# Designing a minibinder for a GOLPH3/VPS74 family protein from Bacillales

Target sequence: MQEERLSLPEEFFLLAFIQKSGYFKRKIFQSMEFYTTASCVMELFYRGMLMEKDQKLVLVESKRTGLEFLDAILDIFFKQNKNKSLLHWMINLPTRGLRTRHRIANHLVQKKILKPVRKRFLYIIPVKSLLEVKSGIREEIFERMREKLLRCALMDEQTLGLALLMKQAGVLRRYFPEQDVSKIEYTFQKLQNEKMGNISFRLIETINSAYKTLGATKWESLGMW

Starting binder: GSEERDEFIDLFYLFVQNVYDDARDAQEDAYAGKIAEAMDNGDNEKLNELLREYYFIESIIEKAHDKAMDIIDALEEIFKELDQ

Folding the sequences together gives this model.
Amino acid sequence: MQEERLSLPEEFFLLAFIQKSGYFKRKIFQSMEFYTTASCVMELFYRGMLMEKDQKLVLVESKRTGLEFLDAILDIFFKQNKNKSLLHWMINLPTRGLRTRHRIANHLVQKKILKPVRKRFLYIIPVKSLLEVKSGIREEIFERMREKLLRCALMDEQTLGLALLMKQAGVLRRYFPEQDVSKIEYTFQKLQNEKMGNISFRLIETINSAYKTLGATKWESLGMW
Amino acid sequence: GSEERDEFIDLFYLFVQNVYDDARDAQEDAYAGKIAEAMDNGDNEKLNELLREYYFIESIIEKAHDKAMDIIDALEEIFKELDQ
């Protein structure tokens, strides 16, 4: 078979961060490490390498995946998985210097999906960006997700996880016109009702809780003066 | 005209994003090793102090980023008015 589908972190990175919207980039850019790390944890769950037992994160398998952004996280769990909750890890993983966003970007450059570009601001200030080289990949990912969401079709965990993560990160609405919103919400609700205990819905709930906890922590830090 | 202005705005966004990214990388360089060590040693008091400092610095970097983006947004509005 020809080309393998990209992992959840790769798909999320391409749809969430490879765009030319200043306002949109302001919010998601500040949360980039958190959400890219979250996508990696979700991927490890989908691969059966992580599970949750008695509200604790369990490392089921530590065999190398060959994806550096996943393997770096597995290394941390292997060394330090001391009966900590998923919530604990979602809050604390982004502070471990993983640089998950850079690892995913570098991997996509190695795959020749993205290309680093250097430009100049004000004639002398170098600025760096990433250019999509292989055309149609982002559109193909979007169309797969769009088809499943609008048709309320049977959906694999990765496609559902992508949609939920993009929604949680505040970037999903950008891809859909206003008239599709209620249908997409119906699809989420129907899938959740029919598959109680779905991995993706459970993970997103915890990711949302972690994000809210981090927001409160930052606010309290500013108030300590 | 407007094509040159759009390119300027795009480069300004990239510059601001590059500066933010560099600042966050510097924050990570300063704290990631210390945070990892405190966690490995089970030194919860040190860990909590390091995390407070880490998030305080992050919030300052985010505020600076917000202000820079506000400037770009204002400039975009000015360019929009000039194109009328």

Nothing here is measured in a lab: the structures are computer predictions, and each effect is judged from the modelled interface.

## Around target R26 and F29

Problem: What happens with M69F, in binder helix 2?

Solution: The swap is predicted to be damaging, so the starting binder remains the parent sequence. Both the flexible methionine and the rigid phenylalanine rest against target R26, leaving the decline unexplained by contacts.

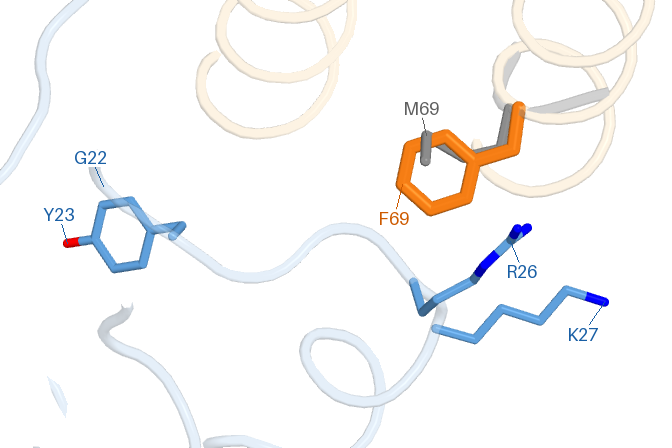
M69F near target R26 and K27, with the old side chain gray, the new one orange and target residues blue. Each close-up shows one of several predicted models, with close polar atoms joined by dashes; the text follows the consensus of the predictions, so the two can differ.

Problem: How does Y20R, in helix 1, fare?

Solution: It is predicted to be damaging and is dropped. Tyrosine lies against target F29 and Q30, whereas arginine only grazes target I28 and M32. Binder E62 also loses its backbone hydrogen bond to Q30. A flat ring probably suits this surface better than a long, charged chain.

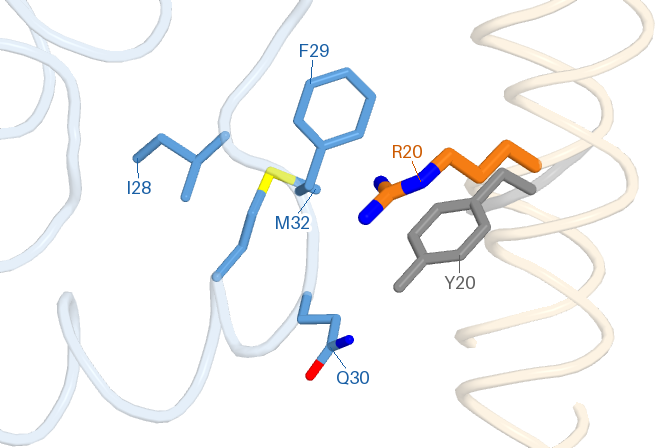
Y20R with target I28, F29, Q30 and M32.

## Helix 1 at the target's strands

Problem: What does L11P do to helix 1?

Solution: This design is predicted to be severely damaging and is discarded. Leucine touches target K119, while proline meets target F121, and distant hydrogen bonds to target R99 and Q30 disappear. Proline cannot donate a backbone hydrogen bond, so it may distort the helix.

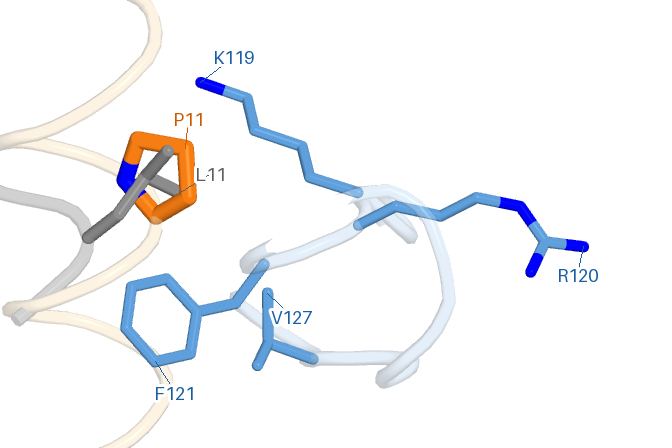
L11P with target K119, R120, F121 and V127.

## Contacts along both binder helices

Problem: What follows from E62Q in helix 2?

Solution: The swap is predicted to be tolerated, and the parent sequence stays. Neutral glutamine gives up the salt bridge to target K218 but keeps the packing and backbone hydrogen bond with target Q30. The charge appears dispensable.

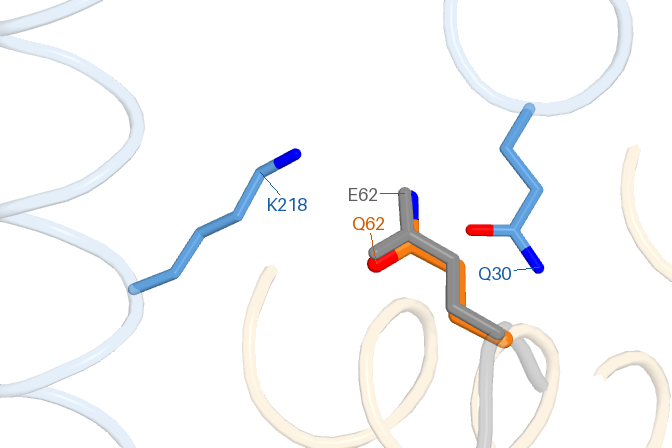
E62Q with target Q30 and K218.

Problem: How does F15M in helix 1 fare with L51N, F56L and E58T in helix 2?

Solution: The combination is predicted to be strongly damaging and is set aside. M15 keeps target F121 and V127 but loses I125. N51 trades nonpolar packing on target T95 for hydrogen bonds to N92 and T95. L56 leaves target W225, and T58 cannot make glutamate's salt bridge to target K218. Thinner hydrophobic packing may matter, but no single swap can be blamed.

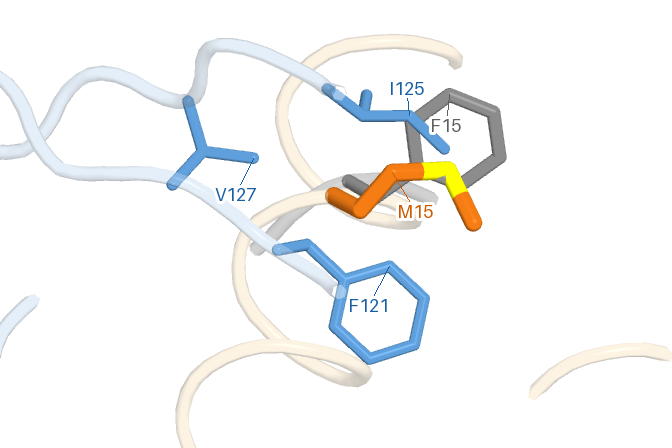
F15M with target F121, I125 and V127.

Problem: What about L11Y, A32L and A36S in helix 1, plus D73L in helix 2?

Solution: Together they are predicted to be highly damaging, and none is kept. Y11 extends from target K119 onto R120 and F121, and L32 presses on target T95 and G97, which alanine only brushed. S36 finds no steady partner, while L73 forfeits the salt bridge to target R26. Binder Y20 also leaves target Q30. The added bulk may disturb the fit, though the cause is not isolated.

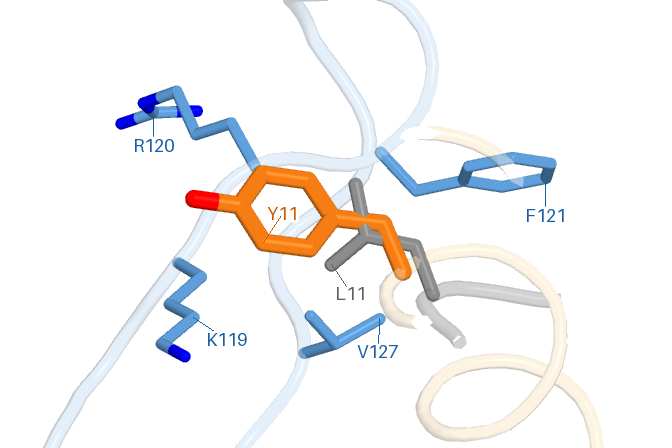
L11Y with target K119, R120, F121 and V127.

Problem: What comes of Q17E and M39F in helix 1 with L47A and H65F in helix 2?

Solution: This set is predicted to be damaging, leaving the parent sequence in place. Position 17 loses target F29, and position 39 loses target R96. F65 lacks histidine's hydrogen-bonding atoms and releases target Q30 and R26. Position 47 has no steady contact either way. These losses plausibly add up, but their shares are unknown.

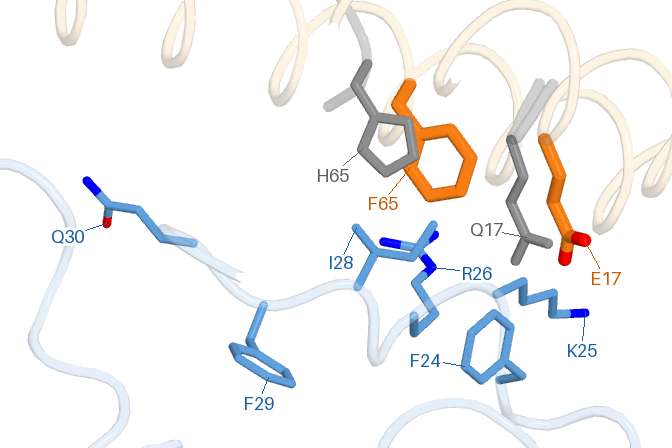
Q17E and H65F with target K25, R26, F29 and Q30.

## Helix 2 and the aromatic positions

Problem: What is the effect of D73E in helix 2?

Solution: The longer acid is predicted to be tolerated, without replacing the parent sequence. It preserves the salt bridge to target R26, which binder D66 now joins. Either acid seems able to reach the flexible arginine.

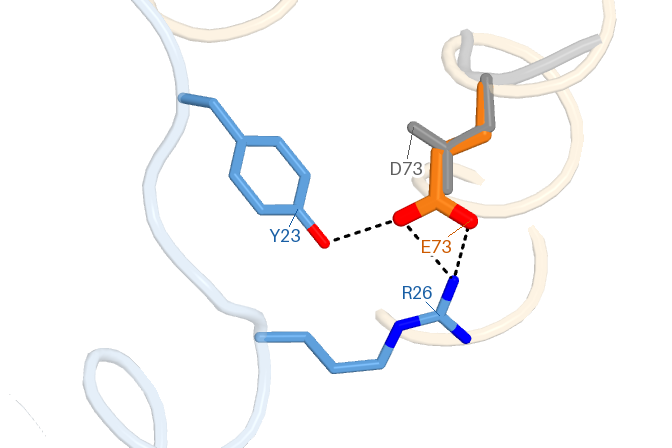
D73E with target Y23 and R26.

Problem: How does Y13F in helix 1 fare alongside Y54M, Y55I and F56L in helix 2?

Solution: The group is predicted to be tolerated but is not adopted. F13 leaves target G22, M54 leaves T95 and L56 leaves W225. I55 touches target G215 instead of T95, L214 and K218. The binder shifts, and new contacts, including binder R24 with the backbone of target Q30, may compensate. The three helix 2 rings need not be idle in the original pose.

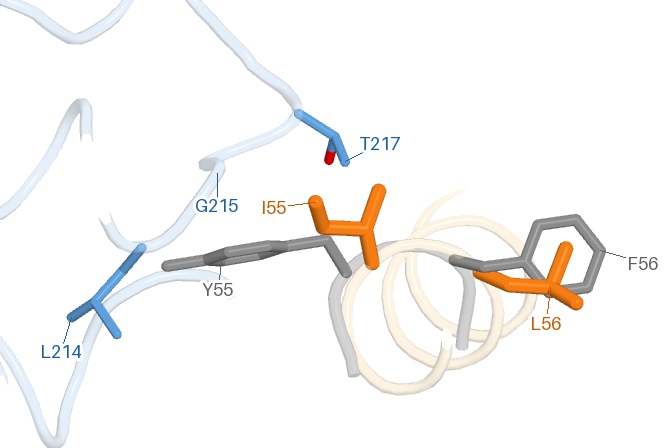
Y55I and F56L with target L214, G215 and T217, the old binder overlaid on the new pose.

Problem: What does F56L do alone?

Solution: It is predicted to be tolerated, and the parent sequence is unchanged. Leucine packs against target L222 rather than W225, exchanging one hydrophobic partner for another. By itself, then, it does not account for the decline of the design containing F15M.

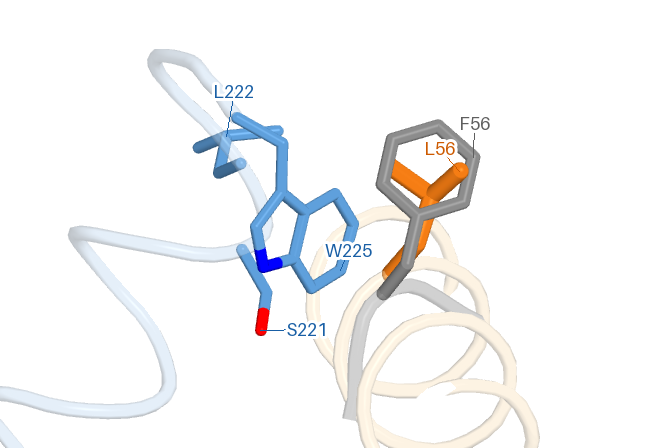
F56L with target S221, L222 and W225.

## Along helix 1

Problem: What results from F8Y, near the start of helix 1?

Solution: The added hydroxyl is predicted to be tolerated, though it is not carried forward. Both rings lie against target F121 and L122, suggesting that their shared aromatic surface does the work.

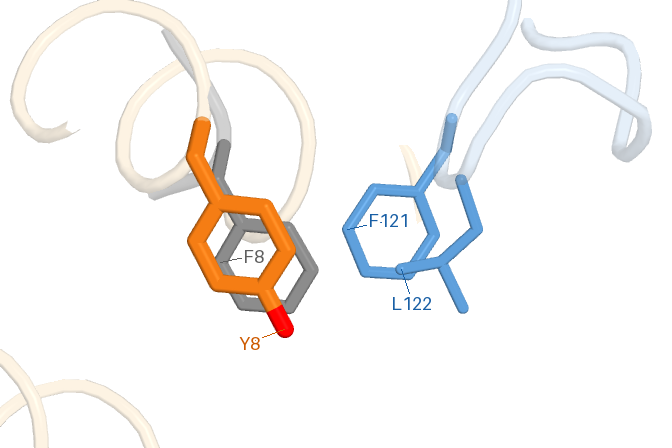
F8Y with target F121 and L122.

Problem: How does A36N, late in helix 1, fare?

Solution: This swap is predicted to be advantageous and becomes part of the parent sequence. Alanine scarcely reaches target Q80 and R96. Asparagine packs against R96 and hydrogen bonds to both its side chain and backbone. The amide probably supplies reach as well as polarity, since the shorter serine found no steady contact in its four-swap design.

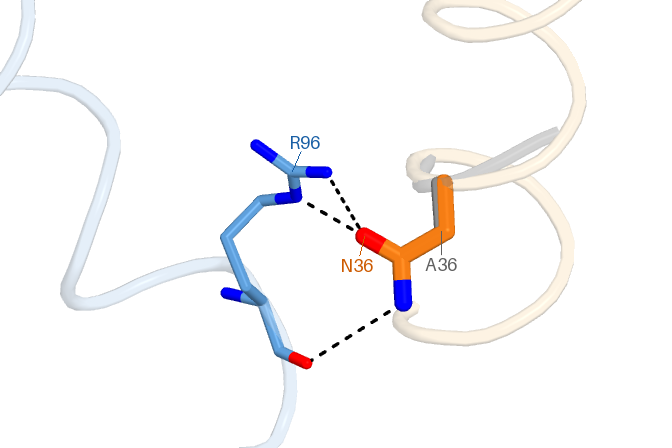
A36N with target R96.

Problem: With N36 in place, what does Y13T do in helix 1?

Solution: It is predicted to be tolerated and is not retained. Tyrosine touches target Y23 and K25 in this parent sequence, while the smaller threonine has no lasting partner. That packing apparently contributes little.

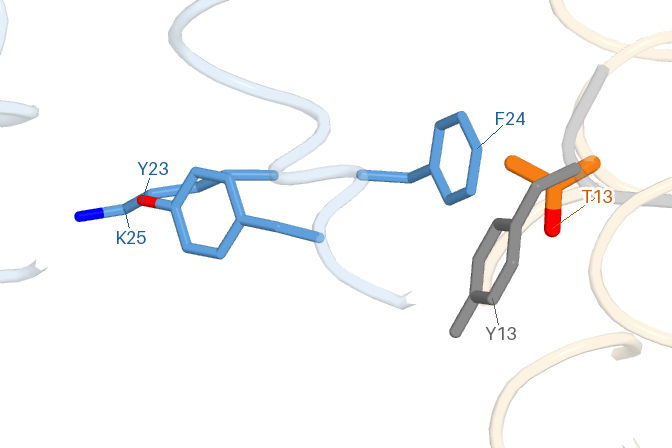
Y13T with target Y23, F24 and K25.

Problem: What happens with F15Y in helix 1?

Solution: Tyrosine is predicted to be tolerated, so the parent sequence keeps phenylalanine. Either ring covers target F121, I125 and V127, a hydrophobic patch that methionine covered only partly.

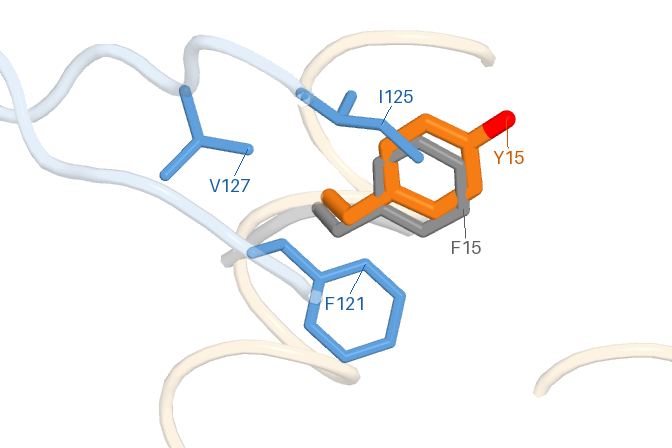
F15Y with target F121, I125 and V127.

## Near target F121, T95 and Q30

Problem: What comes of F12M in helix 1 with K46R, Y54F and H65Q in helix 2?

Solution: The combination is predicted to be advantageous, and all four swaps are kept. M12 still touches target F121, F54 still touches target T95, and Q65 preserves the hydrogen bond to target Q30. Position 46 has no steady partner before or after. Elsewhere, binder D10, D21 and R24 gain contacts with target G22, R101 and E33, respectively, while binder N36 loses its bond to the R96 backbone. A subtle repositioning may help, but no single swap earns the credit.

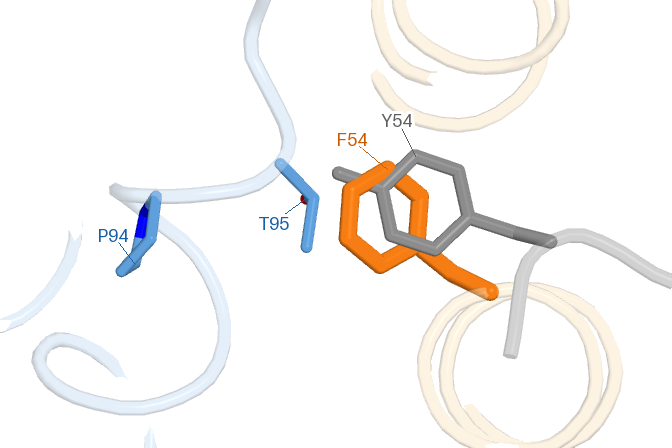
Y54F with target P94 and T95.

## What this target wants

The best design carries F12M, A36N, K46R, Y54F and H65Q. It is predicted to be strongly advantageous over the start, with a confidently modelled interface.

Final binder: GSEERDEFIDLMYLFVQNVYDDARDAQEDAYAGKINEAMDNGDNERLNELLREFYFIESIIEKAQDKAMDIIDALEEIFKELDQ

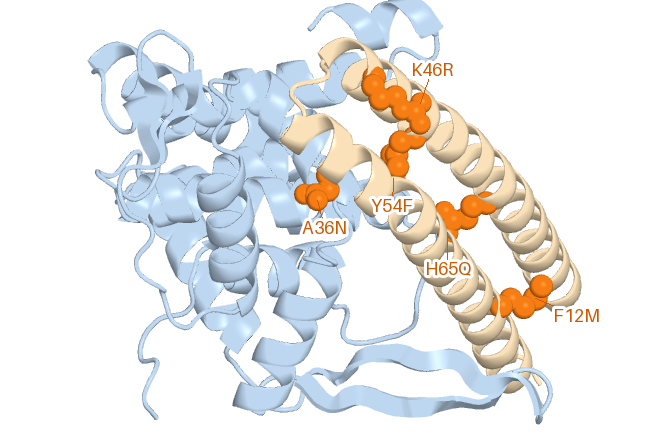
The final complex, with the target pale blue, the binder pale orange and side chains that differ from the start as orange spheres.

The predictions favor a hydrophobic face at binder positions 8, 11, 12, 14 and 15 against the target surface around F121 and V127. Phenylalanine or tyrosine serves at 8 and 15. Binder L51, F54 and Y55 form another patch around target T95, although the two rings can be replaced when the pose shifts.

The favored polar contacts include asparagine at 36, hydrogen bonding to target R96 and Q80, and the binder acids D21, D25 and D29 facing target R99 and R101, though these acids are never swapped. Around target Q30, the models favor tyrosine at 20 and a hydrogen-bonding side chain at 65. Binder positions 13, 56, 62 and 73 allow some variation.

The predictions argue against proline at 11, arginine at 20 and phenylalanine at 69, and against combinations that loosen the hold of binder Y20 on target Q30, a loss shared by most of the damaging designs.